# A minibinder on the helices and loops of chlorite dismutase

The surface of chlorite dismutase from Pseudomonadota covered by this 65-residue minibinder has three parts: a helix with small residues set between long charged ones, neighbouring strands bearing both polar and nonpolar side chains, and a loop with exposed tyrosines. All structures and outcomes here are computed predictions, and none has been measured in an experiment.

Target sequence: MNQEIEKKTDGKNAKLKKNNPSVDLSEKGMKDGRPISIDRRLFMKFTSFDQCENIEAVTGVLSKEQVEGALYLDANNPNGIGLISLSEDPDYFVKELRDIYNSPPFSSMVHKDEFDMLGRTYSIGYEPNLEETLFEKPRHKVLNPEYSWAVWYPLQRSKAFYVLPEAKQRQILAEHGSIGKRYGFAGLAADVRLACHGLDKNDNDFIIGLLGPNLFPLSAVVQEMRKTEQTSQFLDNLGPFFVGKVAWQNTLDG

Starting binder sequence: LEGLTDDEQVDVLIEEITEFIDEYGATDAENDFYGELMDSQFSFDEEDLVQILKNLFAHLKAANS

This is the structural model for those sequences.
Amino acid sequence: MNQEIEKKTDGKNAKLKKNNPSVDLSEKGMKDGRPISIDRRLFMKFTSFDQCENIEAVTGVLSKEQVEGALYLDANNPNGIGLISLSEDPDYFVKELRDIYNSPPFSSMVHKDEFDMLGRTYSIGYEPNLEETLFEKPRHKVLNPEYSWAVWYPLQRSKAFYVLPEAKQRQILAEHGSIGKRYGFAGLAADVRLACHGLDKNDNDFIIGLLGPNLFPLSAVVQEMRKTEQTSQFLDNLGPFFVGKVAWQNTLDG
Amino acid sequence: LEGLTDDEQVDVLIEEITEFIDEYGATDAENDFYGELMDSQFSFDEEDLVQILKNLFAHLKAANS
Repeated sequence: MNQEIEKKTDGKNAKLKKNNPSVDLSEKGMKDGRPISIDRRLFMKFTSFDQCENIEAVTGVLSKEQVEGALYLDANNPNGIGLISLSEDPDYFVKELRDIYNSPPFSSMVHKDEFDMLGRTYSIGYEPNLEETLFEKPRHKVLNPEYSWAVWYPLQRSKAFYVLPEAKQRQILAEHGSIGKRYGFAGLAADVRLACHGLDKNDNDFIIGLLGPNLFPLSAVVQEMRKTEQTSQFLDNLGPFFVGKVAWQNTLDG
Repeated sequence: LEGLTDDEQVDVLIEEITEFIDEYGATDAENDFYGELMDSQFSFDEEDLVQILKNLFAHLKAANS
């Protein structure tokens, strides 16, 4: 409430300079040999419910409230659903979305908290188009009507990985990444990876959405990744896995 | 890289970057980035991966010129 107004004046009251170079929060990229940056990202929140007796009531509210996201039918629970919702402003999740979830029909369902996930898009430093990397491609993948199957899960990388010699770290990650190259380049799977450091109640590092037109290739990706040294030896947590099929989607991006 | 598919370009760029780092070294940040790239969503998207690898390699070459 009043904190938002005070935020506009805190820069003047605390410092003569608006920009303190000790902390740069922007996402980084590179275009034509020159650094680029943007201090924006897309957040995604996954929430699962059981005892969903009326899908049409749920999708009706989601459409009326103009939620940007995808609703999944849970493949492992005949009355279960999952919702991935997207926002550049994380206040949305504790304001409008919170009100939706505390109102019918959501308030009459059972929240499945083992699938709670909250993450954000990020850059790794050399992307040529940050709008595309942080916003457009993640939205397109999550909200693509041809990608009717999804597997959503978190993972936590072991601290032991980071003390390995750097050449060994590169070898392990290259082995793991080569699987994504084979499946992605063949059009069998798309990947959305969100950072969730400090945002996950179980202290996971990343949230993964594997998306595609068929379920088996998504399972096959995970099967092959379990054989890699990265997954077999250097994850402290993998899962739980939400597996679902799209029943409803909506994008606010044009 | 001319005339190569995106998959072939990725393989060539990975080899060239690896040889460059082995010969000239890389900072800790550059090594961390390269490792994280291969464990990222971009490994699933050949066009993005090609573009990112080209940018990394150009940066490495400029930093050692």

Each variant carries one or more swaps in the binder and is compared with the incumbent, the best design so far.

## The central helix and its neighbour

The variant p.Asn31Leu + p.Ser40Tyr ranks about level with the starting design, which remains the incumbent. Leu31 still touches target Glu166 but gives up the hydrogen bonds to that residue and Arg170. Tyr40 lies against target Tyr122, Ile124 and Arg193, where serine made little contact. The binder shifts, and the gains and losses may cancel.

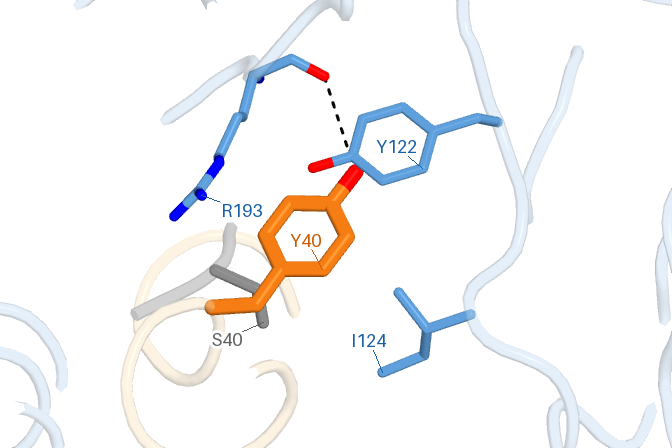
The p.Ser40Tyr swap, with the old side chain in gray, the new one in orange, and target Tyr122, Ile124 and Arg193 in blue. These views use one predicted model apiece and draw its polar contacts as dashes; some don't hold up in repeat predictions, and the text doesn't count them.

On the third helix, p.Leu56Lys is predicted to be harmless, though it is not kept. The binder moves, yet lysine rests on target Tyr126 as leucine does, its methylene groups plausibly supplying enough nonpolar surface for the ring.

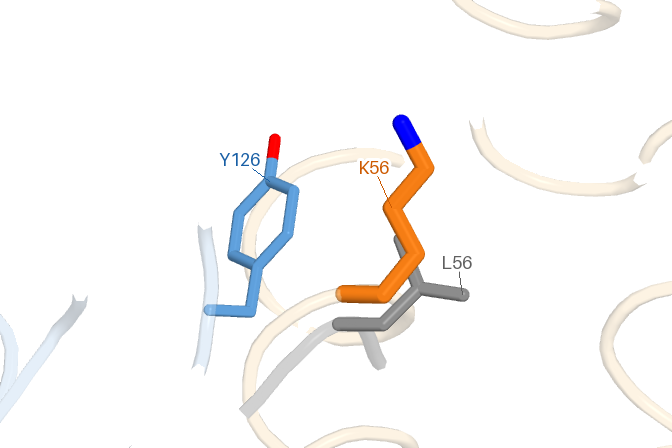
The p.Leu56Lys swap beside target Tyr126.

The variant p.Met38Leu ranks far better and becomes the incumbent. Leucine keeps methionine's contacts with target Leu173 and Ala174 and adds Arg170, while a backbone hydrogen bond to target Gly177 is lost. The binder resettles, bringing its Glu36 to target Tyr122 and Arg193 and its Gln41 to target Gly177. A branched, less flexible side chain may seat better on this helix, although the benefit could lie in the wider rearrangement.

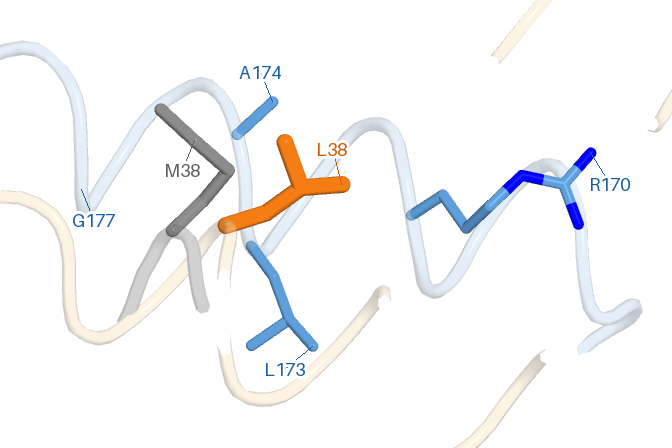
The p.Met38Leu swap among target Arg170, Leu173, Ala174 and Gly177.

With p.Ser43Trp, the design ranks worse. In the incumbent, Ser43 hydrogen-bonds to target Asp191 and, through its backbone, to target Lys141. Tryptophan instead lies along the target helix from Ala174 to Lys181. The binder shifts and its Glu36 loses its polar partners, suggesting that the bulky ring fits only at the expense of interactions elsewhere.

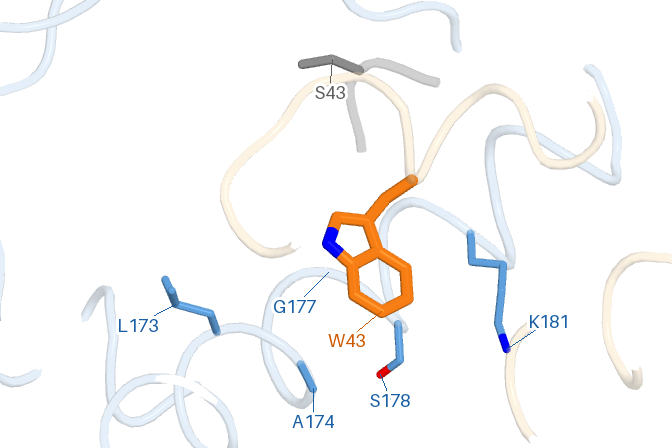
The p.Ser43Trp swap near target Ala174, Gly177, Ser178 and Lys181, with the old binder superposed on the new pose.

The swap p.Gln41Asp is predicted to be very harmful. Glutamine rests against target Gly177 and Lys181, whereas the shorter aspartate loses those contacts and sits near target Asp191. Repulsion between the carboxylates probably compounds the lost packing.

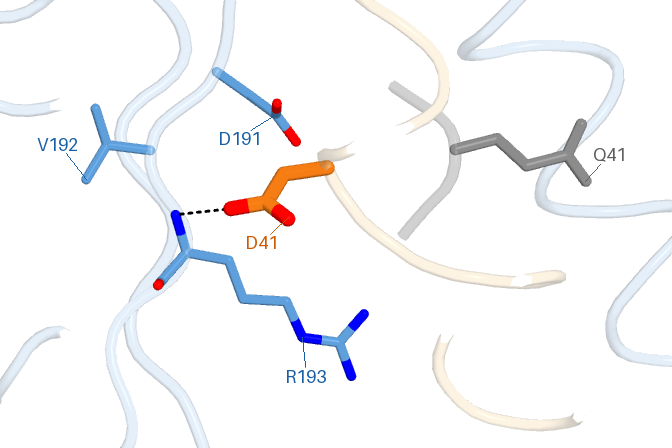
The p.Gln41Asp swap near target Asp191, Val192 and Arg193, with the old binder superposed on the new pose.

## Polar contacts on the flanking helices

The variant p.Asn55Leu ranks worse. Asparagine fits against target Met30 and Tyr126 and hydrogen-bonds to their backbones. Leucine is similar in size but cannot make those bonds and only grazes both residues, so the amide appears to be what suits this site.

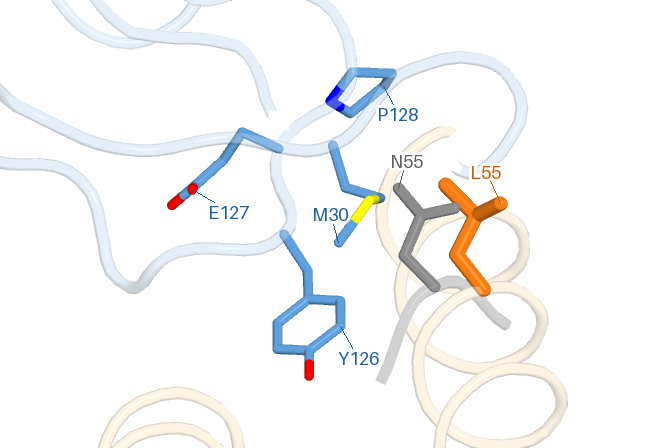
The p.Asn55Leu swap beside target Met30, Tyr126, Glu127 and Pro128.

On the first helix, p.Asp11Asn leaves the ranking essentially unchanged and is not retained. A salt bridge to target Lys181 becomes a hydrogen bond, and a neutral polar partner seems sufficient, perhaps because binder Asp7 also lies near that lysine.

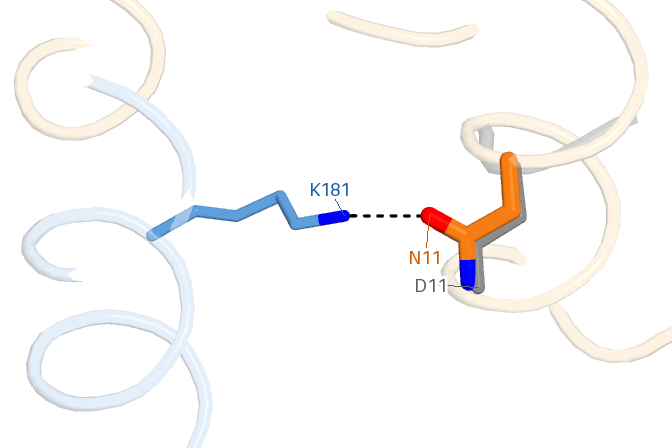
The p.Asp11Asn swap facing target Lys181.

## The target helix and adjoining strands

The variant p.Phe42Met + p.Ile52Thr ranks better, and both swaps join Leu38 in the incumbent. Phe42, which faces the target's tyrosine loop in the starting design, by now occupies a hollow between helix and strands. Methionine keeps the contacts there with target Gly180, Ala189, Ala190, Asp191 and Leu210 but drops Tyr183, Gly184, Val221 and Met225. Thr52 touches target Tyr126 and Glu127 just as isoleucine does. A flexible chain may fit the hollow more easily, or threonine may better suit the partly polar loop, but neither swap is tested alone.

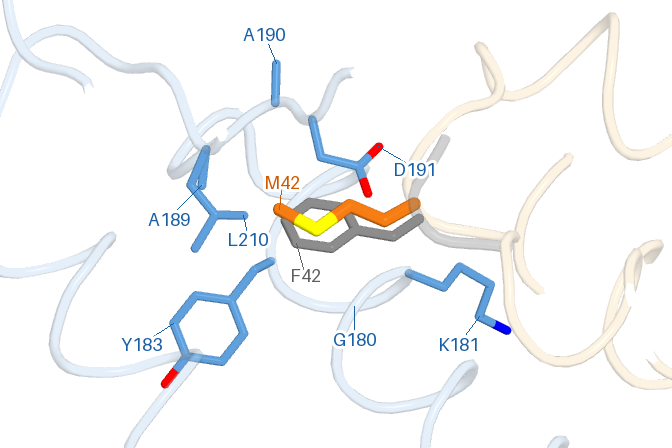
The p.Phe42Met swap among target Gly180, Tyr183, Ala189, Ala190, Asp191 and Leu210.

Together, p.Ile21Val + p.Asp22Pro are predicted to be harmful. Position 21 has only glancing contact with target Arg170 in either form, but proline removes the salt bridge that Asp22 makes to that arginine. Proline also lacks the backbone amide hydrogen used in a helix. Either effect could explain the result, though valine may contribute.

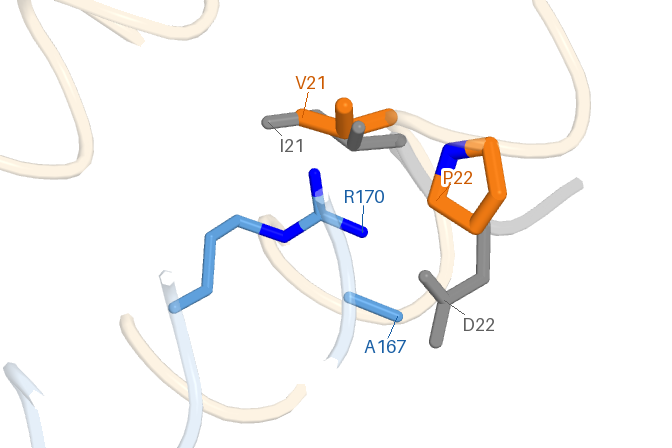
The p.Ile21Val + p.Asp22Pro swaps near target Ala167 and Arg170.

The variant p.Gln41His + p.Gln51Phe ranks far worse. His41 still meets target Gly177 and Lys181, and Phe51 still meets target Pro128. Binder Leu49 loses touch with target Lys181, but the contacts do not explain so large a drop or assign it to either swap.

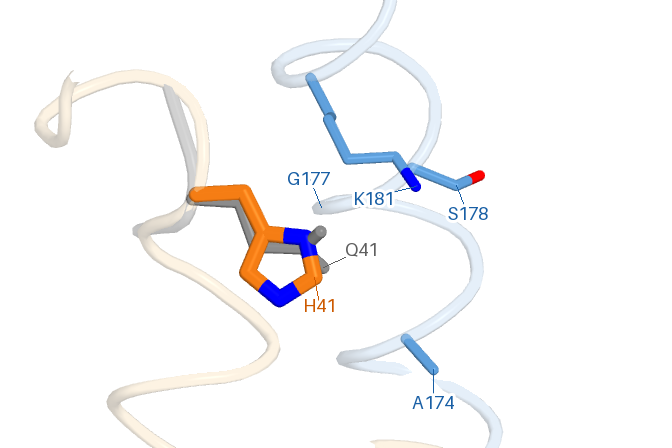
The p.Gln41His swap against target Ala174, Gly177, Ser178 and Lys181.

## The tyrosine loop

The swap p.Phe33Ala is predicted to be helpful and is carried into the incumbent. Phenylalanine touches target Ile124 and Tyr126, while alanine reaches only Tyr126. No new contact accounts for the improvement. One possibility is that the large ring crowds the loop and a methyl group lets it sit more comfortably.

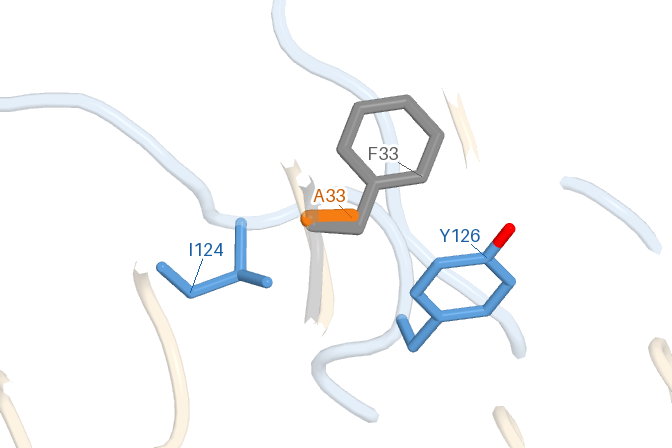
The p.Phe33Ala swap beside target Ile124 and Tyr126.

## Around the target's charged side chains

With p.Asp7Tyr, the design ranks about the same and the incumbent stands. Tyrosine trades the salt bridge to target Lys181 for packing against that lysine and stays in contact with target Phe185, which binder Val10 no longer reaches. Aromatic contact seems roughly to compensate for the lost ion pair.

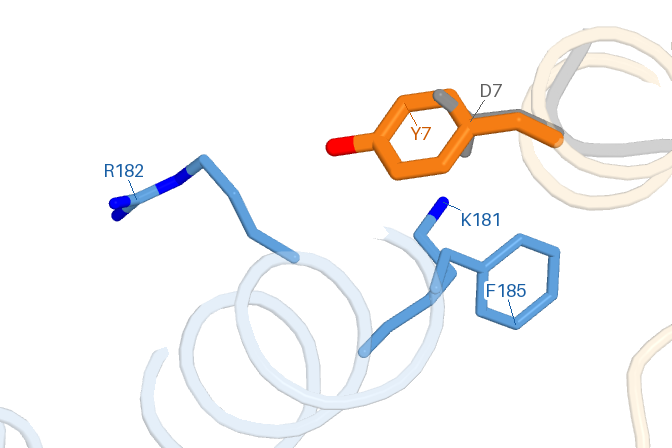
The p.Asp7Tyr swap near target Lys181, Arg182 and Phe185.

The variant p.Asn31Tyr + p.Gln41His ranks worse. Tyr31 touches target Glu166 without asparagine's hydrogen bonds to Glu166 and Arg170. His41 keeps target Lys181 but loses Gly177, and binder Leu49 parts from target Lys181 and Phe185. Histidine is never tested alone, but every variant that replaces Gln41 ranks lower, suggesting that a slender, neutral amide suits this stretch of helix.

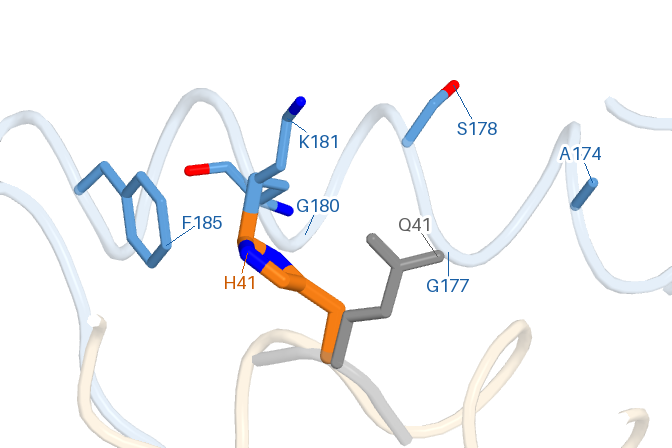
The p.Gln41His swap along target Gly177, Gly180, Lys181 and Phe185.

The combination p.Ile21Arg + p.Glu46Leu is predicted to be harmful. Where isoleucine hardly reaches the target, Arg21 forms a salt bridge with target Glu166 but also approaches the positive charge of Arg170. Leu46 keeps glutamate's contact with target Phe185, while binder Asp7 and Val10 lose theirs. Repulsion or disturbed packing of the first helix may outweigh the new ion pair.

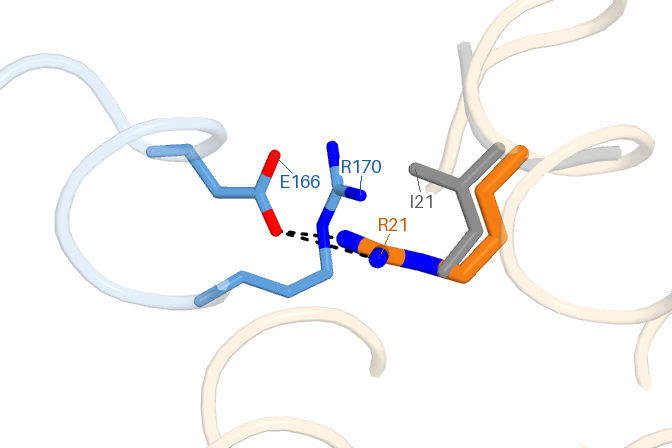
The p.Ile21Arg swap near target Glu166 and Arg170.

The swap p.Glu36Asp makes no clear difference to the ranking and is not adopted. The shorter acid still touches target Ile124 but loses the hydrogen bond to Tyr122, the salt bridge to Arg193 and the contact with Phe206. Binder Thr52 gains contact with target Ile124. Glutamate's network apparently contributes less than its extent suggests, so its disruption may not be the main cost of tryptophan at position 43.

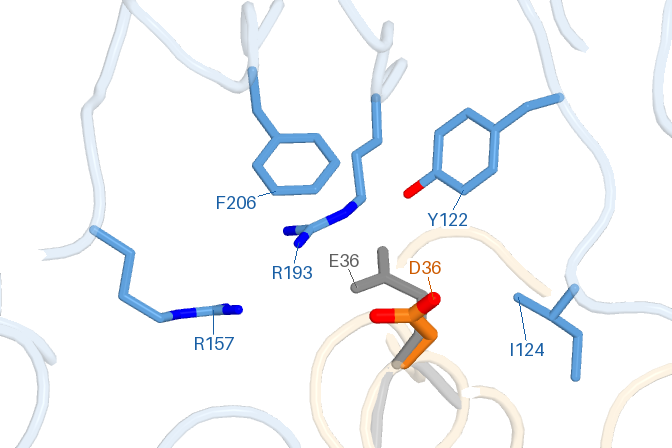
The p.Glu36Asp swap among target Tyr122, Ile124, Arg157, Arg193 and Phe206.

The variant p.Asn31Ile is predicted to be harmless and leaves the incumbent in place. Isoleucine stays against target Glu166 but cannot hydrogen-bond to it or to Arg170. Those bonds appear dispensable, perhaps because water serves the charged side chains equally well.

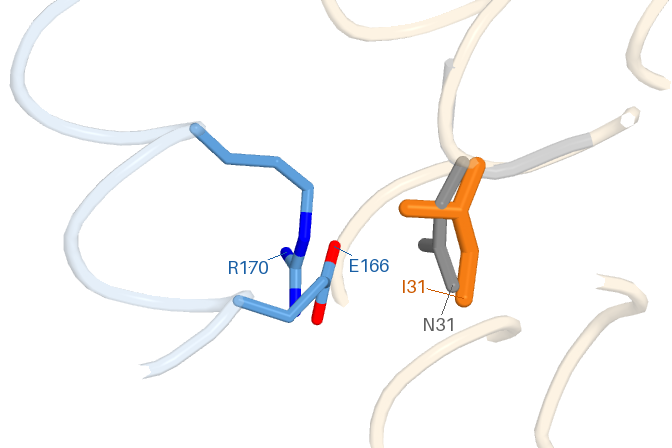
The p.Asn31Ile swap beside target Glu166 and Arg170.

## The interface as a whole

The best design carries p.Phe33Ala + p.Met38Leu + p.Phe42Met + p.Ile52Thr. It ranks far better than the start, and its interface is predicted with confidence.

Final binder sequence: LEGLTDDEQVDVLIEEITEFIDEYGATDAENDAYGELLDSQMSFDEEDLVQTLKNLFAHLKAANS

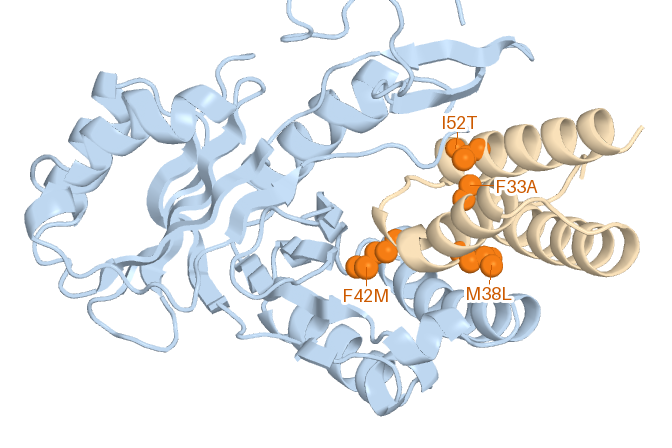
The final complex, with the target in pale blue, the binder in pale orange, and side chains that differ from the start as orange spheres.

The predictions favor a central binder helix with leucine at 38 against target Arg170, Leu173 and Ala174, glutamine at 41 over target Gly177 and Lys181, and a small residue at 33 beside target Tyr126. They also favor methionine at 42 in the hollow by target Leu210, together with threonine at 52 on the tyrosine loop.

The preferred polar contacts are binder Ser43 with target Asp191, binder Asn55 with the backbone of target Met30 and Tyr126, and probably binder Asp22 with target Arg170. Binder Asp39 pairs with target Arg157 and Arg193, but its importance is untested. Binder positions 7, 11, 31, 36 and 56 each tolerate the single swap tried there.

The predictions argue against an acid at binder position 41, a bulky ring at 33 or 43, and a nonpolar replacement at 55. With less certainty, since these swaps come in pairs, they also disfavor histidine at 41, proline at 22 and arginine at 21. On this surface, a side chain's fit appears to matter more than how much of the target it touches.